Designing a minibinder against gluconokinase

Picture a phenylalanine on a helix of the target, its ring surrounded by side chains from every helix of a small binder. The target is gluconokinase from Dekkera bruxellensis, and the binder has 73 residues. The structures are models, and every verdict on binding is a prediction drawn from them, with nothing measured.

Here is the target: MTPSDHLIFIGGPSGTGKTTIATLLAQRLNGHYIEGDEYHPKANIDKMANGIPLTDEDRWPWLKKAQSDMKFETDERYIIVSCSLLKKKYRDFIREQNRESPISVKMFMLYDDFDQIYMRMTNRKGHYMKAGMLKSQFADLELPKDDEASVGVFKVYCKNKDPSKIEAEIVHAL

And here is the starting binder: SKRKDDDRDDAEIAALFSGGDDDFPFMMKFIIKLRRKIPFDSPEGRRMFIFFTIMIVQILDKPAERKRAEEEQ

A model of the two together, with the target as the first chain:
């Protein structure tokens, strides 16, 4: 059975260019880009938990409204999501939750050397990344190996690569 | 079987969230239960399934953001 819907996660530490790569991929695939780091899921879940209709007849309109509020369009076949997913157990959990679904799920973990990311971020406007935060992310980071690559979870080394080259590597693995 | 699914979910979710953040396990359990009710046999159902998958990712990613916010205080 060929999947009709594709969910592509662009993960990894901050400062690897996830937004740029995810945006390029969405343009190339005529897909929809979603920024995964933007909001407070607790507030959204609390609203949903307090407002869940008791019957299926009422539940579908409520769910459809929640989907619309997150600007999730239903026509695109490719959904590209920026995220972190730094630990293997998180990636494994996502894959398990999709094991019986017809949706194709692939994950691309962008990474670079600590020093490269640090230098790049200190040169950007905003100056929000601190060494402590970057260190914490690298301590959490578990790069996928061959066992994860065999099930659609890949690492992509970004050092000295233009965004177009990184995008091309991802497209070849699709 | 409903009770067994609850116990299995609790154990699986607890393994994802070390450090005693009770809000994230609750949010994850809530989303997983809703997601199980979404049918796959229509395009609308499949897209809703994707929507909840994205919410699961947001919940998994949030411990790192919370740790960062605490360090900035």
């Amino acid at each position: 059975m060929t999947p009709s819907d594709h969910l592509i996660f662009i993960g990894g530490p901050s400062g690897t260019g996830k937004t740029t790569i995810a945006t390029l991929l969405a343009q190339r695939l005529n897909g929809h880009y979603i920024e995964g780091d933007e909001y407070h899921p607790k507030a959204n879940i609390d609203k949903m938990a307090n407002g869940i209709p008791l019957t299926d007849e009422d539940r579908w309109p409520w769910l459809k409204k929640a989907q619309s509020d997150m600007k999730f369009e239903t026509d695109e076949r490719y959904i590209i999501v920026s995220c972190s997913l730094l630990k293997k157990k998180y990636r494994d959990f996502i894959r398990e939750q999709n094991r019986e679904s017809p949706i194709s799920v692939k994950m691309f973990m962008l990474y670079d050397d600590f020093d490269q990311i640090y230098m790049r971020m200190t040169n950007r406007k905003g100056h929000y990344m601190k060494a402590g935060m970057l260190k914490s992310q690298f301590a959490d980071l578990e790069l996928p190996k061959d066992d994860e690559a065999s099930v659609g979870v890949f690492k992509v080394y970004c050092k000295n690569k233009d965004p177009s080259k990184i995008e091309a590597e991802i497209v070849h693995a699709l | 079987s409903k009770r067994k699914d609850d116990d299995r979910d609790d154990a699986e979710i607890a393994a994802l969230f070390s450090g005693g953040d009770d809000d994230f396990p609750f949010m994850m359990k809530f989303i997983i239960k809703l997601r199980r009710k979404i049918p796959f046999d229509s395009p609308e159902g499949r897209r809703m399934f994707i929507f909840f998958t994205i919410m699961i990712v947001q919940i998994l990613d949030k411990p790192a953001e919370r740790k960062r916010a605490e360090e900035e205080q």

That phenylalanine is the target's F93. Each variant makes replacements in the best binder so far, which we call the template.

We begin with M27K, P39N and F40L. The methionine touches target K42 and I45, the proline W60, and the phenylalanine S101 and P102. When you put these into the binder, predicted affinity holds, and the template stays. The pose shifts, and of the three only L40 keeps a partner, target S101. New contacts from binder I13 may compensate.

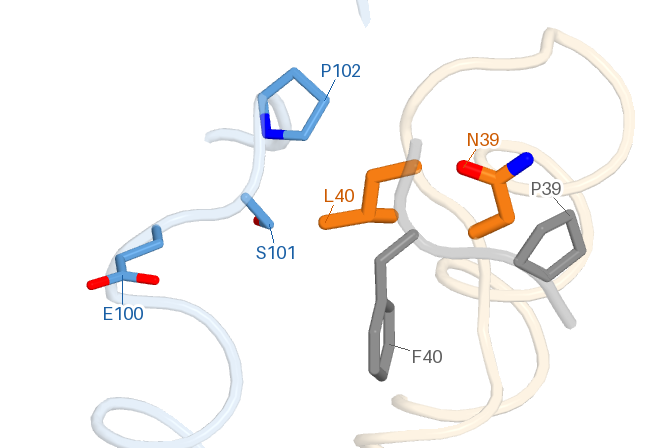
F40L and P39N near target E100, S101 and P102, with the old binder laid onto the new pose, old side chains gray, new ones orange and target residues blue. In every panel, a dashed line is a polar contact in that particular model; only those that persist from model to model count as bonds in the text.

Next come F30M, K37I and Q58E. Binder F30 lies against target I45, M48 and A49, K37 grazes R59, and Q58 meets G36. With these, the modelled binder holds on about as firmly, so we keep the template. M30 loses target M48, while I37 gains L63 and E58 adds Y39 and P41. Gains and losses may cancel.

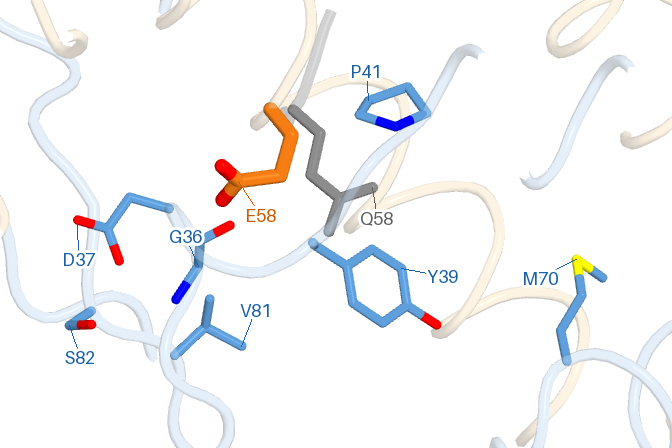
Q58E beside target G36, Y39 and P41.

Now take F40L alone, in the loop touching target S101 and P102. This is likely a better binder, and it becomes the template. Leucine keeps the same partners, so its own contacts don't explain the gain. Elsewhere, binder L34 picks up target W62, and binder R46 is no longer close to the like charge of target R77.

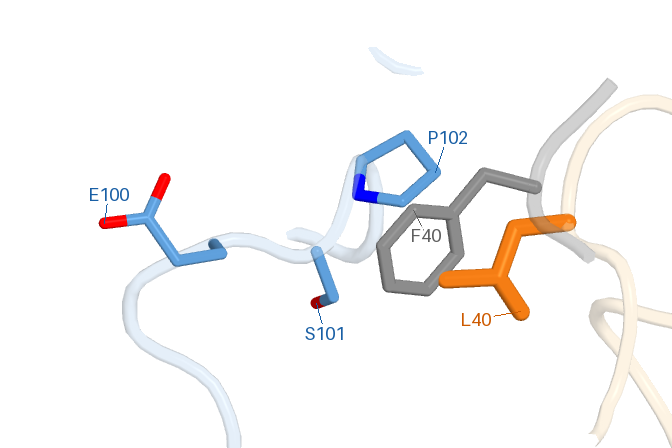
F40L beside target E100, S101 and P102.

Consider V57M, K62Y and E72R. The valine touches target F9, L85 and I94; the other two have no steady partner. Predicted affinity rises, and all three enter the template. M57 adds target C83, Y62 meets P41, and R72 meets M133, while binder R68 engages S136 and Q137. Methionine may fill its greasy pocket more fully, but we cannot apportion the credit.

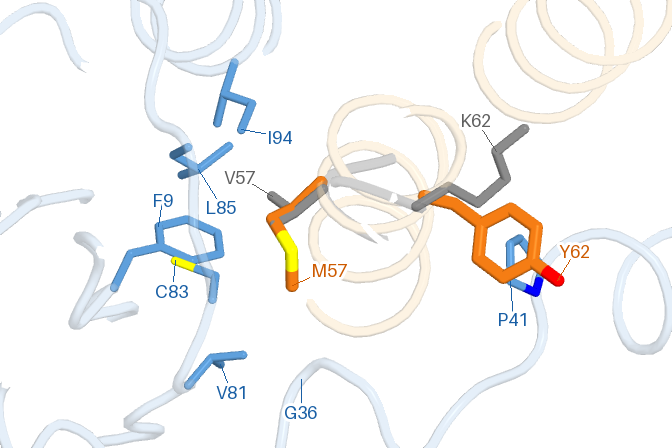
V57M and K62Y among target F9, P41, C83, L85 and I94.

We turn to F30E, I32A and M57A. Binder F30 covers target I45, M48, A49 and I52, I32 touches F93, and M57 sits in that pocket. With these, the computed grip is far weaker. The pose shifts, E30 has no steady partner, A32 leaves F93, and A57 keeps only F9. Stripping hydrophobic surface from several places is the likely cost.

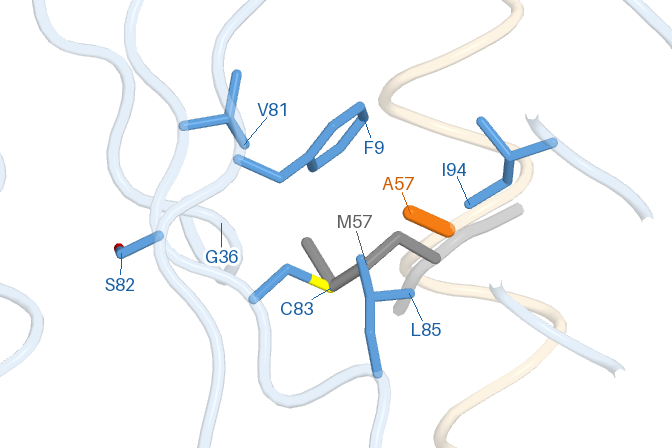
M57A among target F9, C83, L85 and I94.

Then we have F52E, I54M and R68P. Binder F52 touches target M48 and L63, and I54 touches L7, F72 and V81. R68 hydrogen-bonds to target S136 and forms a salt bridge with D140. This is likely a far poorer binder. In a shifted pose, E52 only brushes target Q67, M54 meets I34, M70 and V81, and P68 meets M133. Proline cannot make arginine's bonds and may also bend the helix.

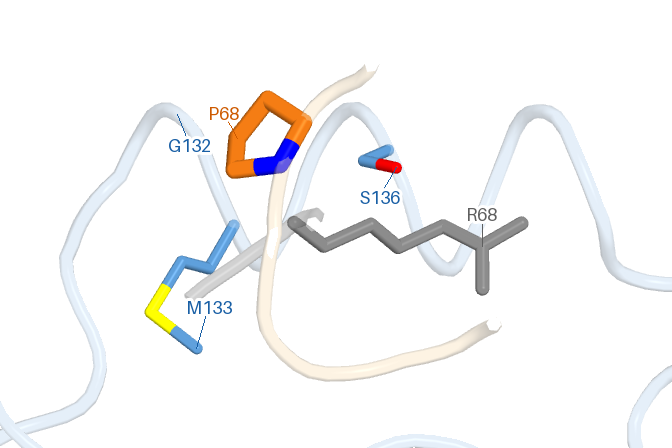
R68P near target G132, M133 and S136, with the old binder laid onto the new pose.

Try K37Y, I54W and M55I. The lysine sits against target R59, the isoleucine against L7, F72 and V81, and the methionine against I45 and M48. When you put these in, predicted affinity falls sharply. The model cannot place the binder reliably, so crowding by tryptophan is only a guess.

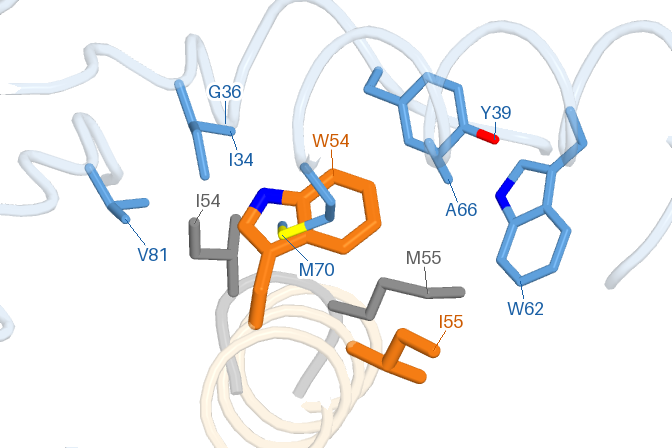
I54W and M55I near target I34, Y39, W62, M70 and V81.

Now come K37E, I50N and L60R. Binder K37 faces the like charge of target R59, I50 rests on L7, I79 and I103, and L60 on Y90 and I94. With these, the binder is expected to hold far less firmly, and its placement is uncertain. Glutamate might suit R59, but putting polar groups into two hydrophobic patches probably outweighs that.

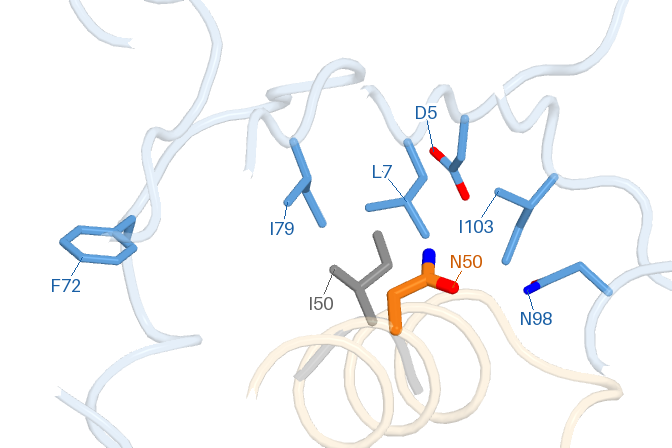
I50N near target L7, I79 and I103.

Take P39Y, R46L and I54R. The proline touches target W60, the arginine bonds to S4 and D5, and I54 sits on L7, F72 and V81. This is likely a much poorer binder, with no trustworthy pose. Leucine cannot form a salt bridge, and arginine may be burying a charge among hydrophobic residues.

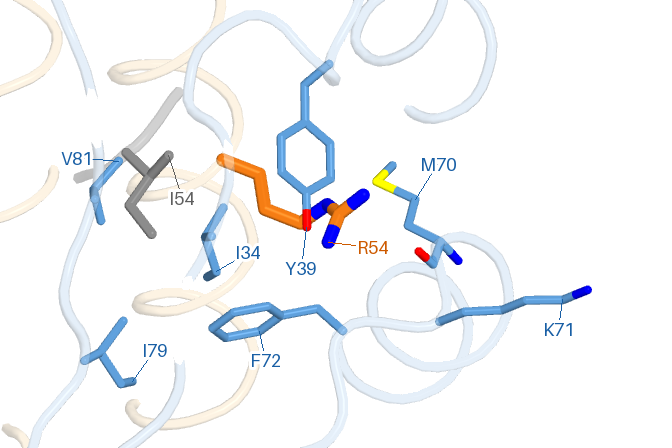
I54R near target I34, F72 and V81, with the variant laid onto the earlier design's pose.

Next are I13V, I31L and Q58M. Binder I13 touches target F93 and I31 touches I45, while Q58 now hydrogen-bonds to the backbone of G36. Predicted affinity falls. V13 loses its partner, L31 moves to target W62 and L63, and M58 lies along G36, Y39 and H40, bonding to H40 through its backbone. The pose shifts, and lost packing on target I45 may contribute.

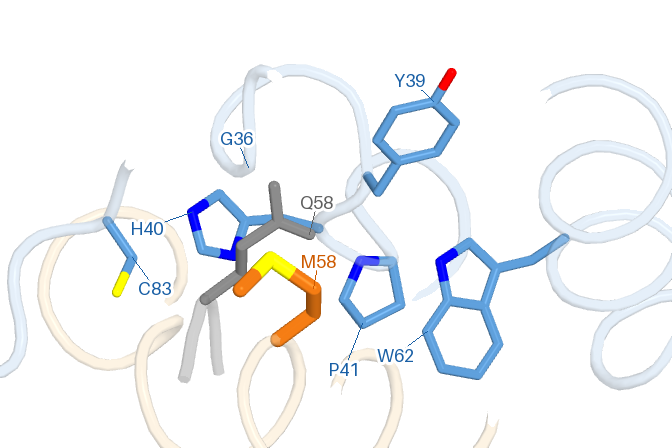
Q58M beside target G36, Y39 and H40.

Consider G45F, I50K and I54V. The glycine skims target W60, and the two isoleucines cover L7 and its hydrophobic neighbours. With these, the computed hold is far weaker, and no dependable pose emerges. A buried lysine is a plausible culprit, though the added ring or the shorter valine could matter too.

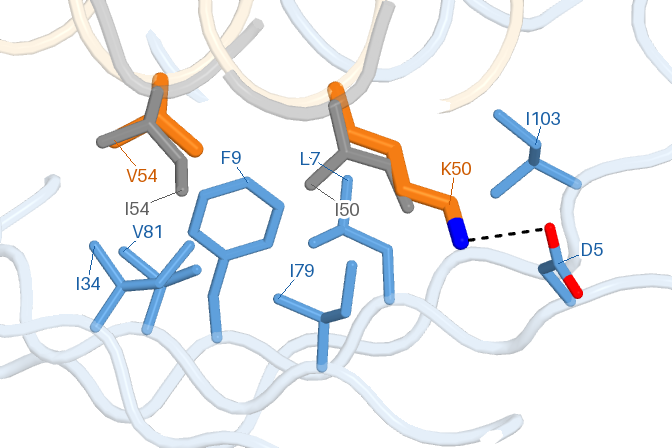
I50K and I54V near target L7, I79, V81 and I103.

We move to I54L, M55E and I59E. Binder I54 touches target L7, F72 and V81, M55 touches I45 and M48, and I59 also touches I45. This is likely a far poorer binder. L54 actually reaches more partners, including target F9, I34 and Y39, but E55 moves to P41 and E59 only grazes K42. The charges probably suit the greasy surface around I45 poorly.

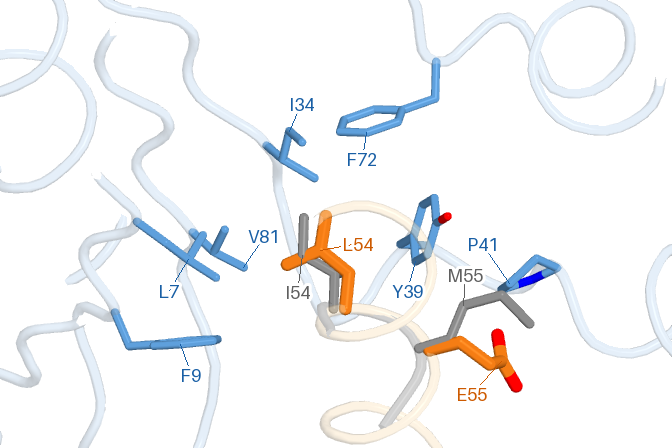
I54L and M55E among target F9, I34, Y39, P41, F72 and V81.

Now try L16F, G45S and E65N. The leucine touches target K89 and F93, the glycine skims W60, and the glutamate hydrogen-bonds to S84. When you put these in, predicted affinity drops. F16 adds target Y90, S45 has no steady partner, and N65 loses the hydrogen bond. Binder A15 also loses its backbone bond to target K89, and either loss could contribute.

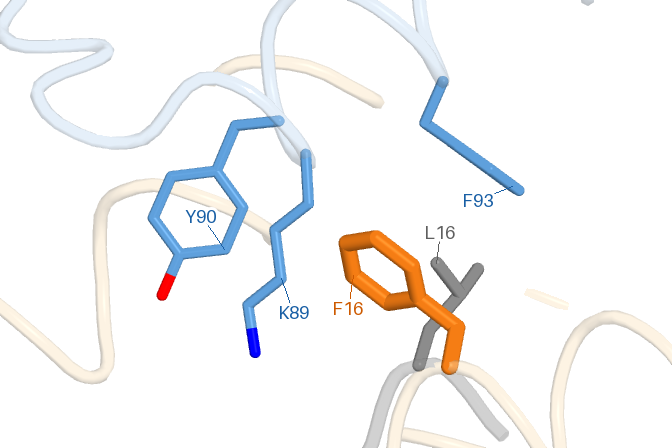
L16F near target K89, Y90 and F93, with the old binder laid onto the new pose.

Then come I54R, M57Q and E65R. Binder I54 and M57 occupy the hydrophobic stretch around target L7, F9 and V81, and E65 bonds to S84. With these, the binder is predicted to hold far less firmly, and the model settles on no reliable arrangement. Polar groups would presumably shed water here without finding good partners.

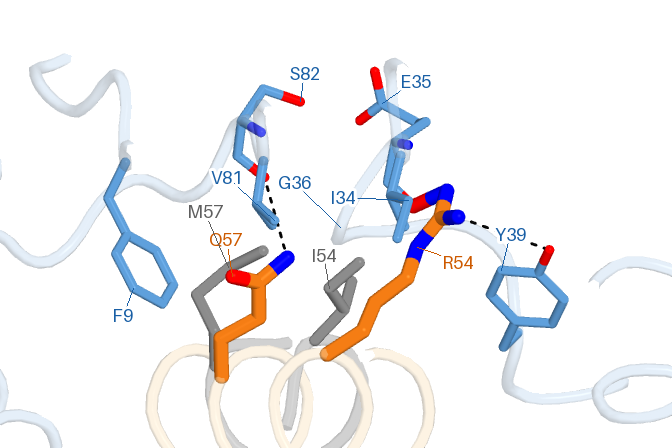
M57Q and I54R near target F9, I34, Y39 and V81.

Take L16A alone, where leucine touches target K89 and F93. This is likely a poorer binder. Alanine keeps only F93, and binder A15 again loses its bond to K89. Leucine's size may help seat this helix, which would also fit the phenylalanine result.

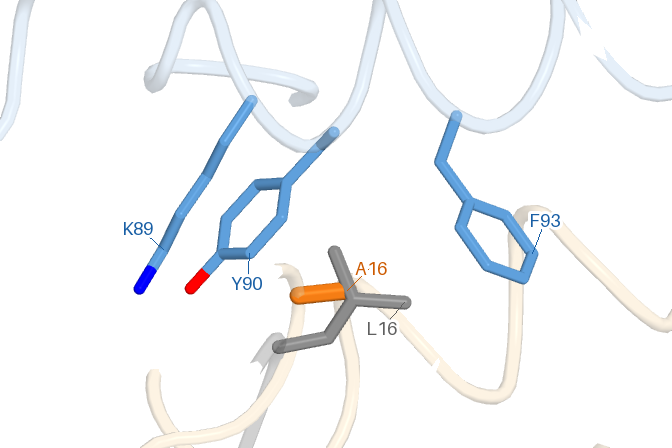
L16A beside target K89, Y90 and F93.

Here is Q58M alone, where glutamine bonds to target G36 and touches Y39. Predicted affinity falls. Methionine touches both residues, but the hydrogen bond goes and the pose shifts. Since glutamate was tolerated earlier, alongside other replacements, this spot may prefer a polar tip.

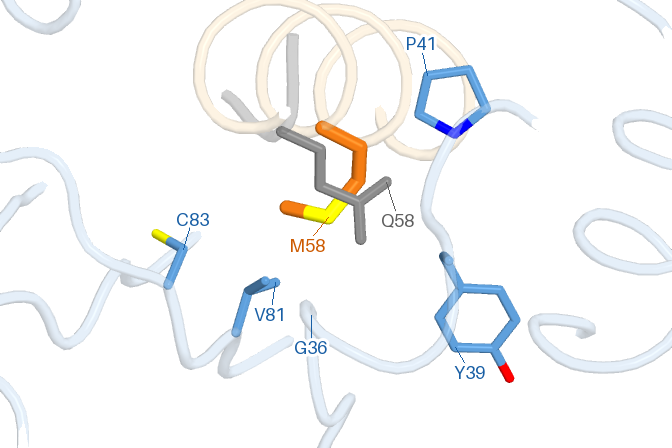
Q58M beside target G36, Y39 and P41.

Now consider L60I, where leucine rests on target Y90 and I94. With it, the modelled binder holds just about as firmly, and the template stays. Isoleucine keeps both partners, suggesting that this patch accepts either branching pattern.

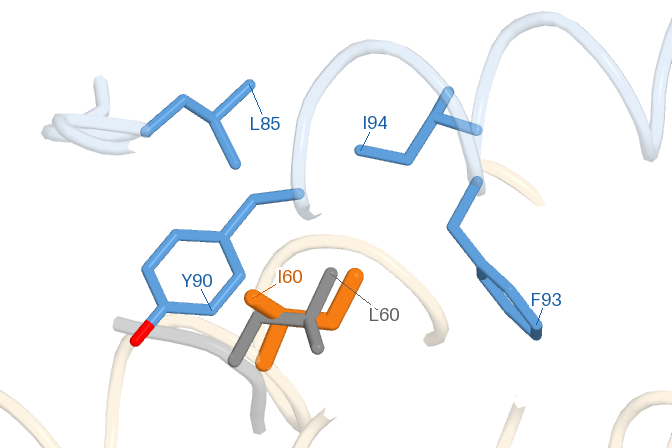
L60I among target L85, Y90, F93 and I94.

The best design therefore carries F40L, V57M, K62Y and E72R. It is predicted to bind far better than the start, with a confidently modelled interface.

Here is its sequence: SKRKDDDRDDAEIAALFSGGDDDFPFMMKFIIKLRRKIPLDSPEGRRMFIFFTIMIMQILDYPAERKRAEERQ

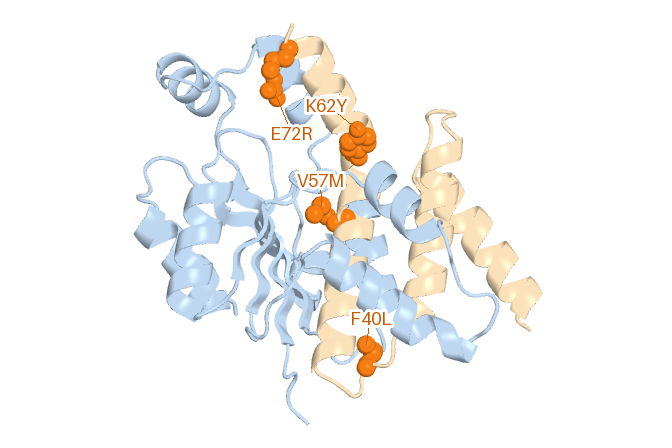
The final complex, with the target pale blue, the binder pale orange and side chains that differ from the start as orange spheres.

So what does this target want? The predictions favor a hydrophobic face on the binder's third helix: isoleucines at 50 and 54 against target L7 and its neighbours, methionine at 57 against F9, C83, L85 and I94, and leucine or isoleucine at 60. Binder F30, M55 and I59 cover target I45, while L16 and I32 flank F93. Leucine is favored at 40, and Y62 and R72 help as a group with M57.

Around that core, the predictions favor keeping binder R46 for target D5, Q58 for the G36 backbone, E65 for S84, and R68 for S136 and D140. They argue against polar or charged groups on the hydrophobic face, alanine at 16 and methionine at 58. Every variant altering I54 fares far worse, though always with other replacements, so much of this advice rests on combinations.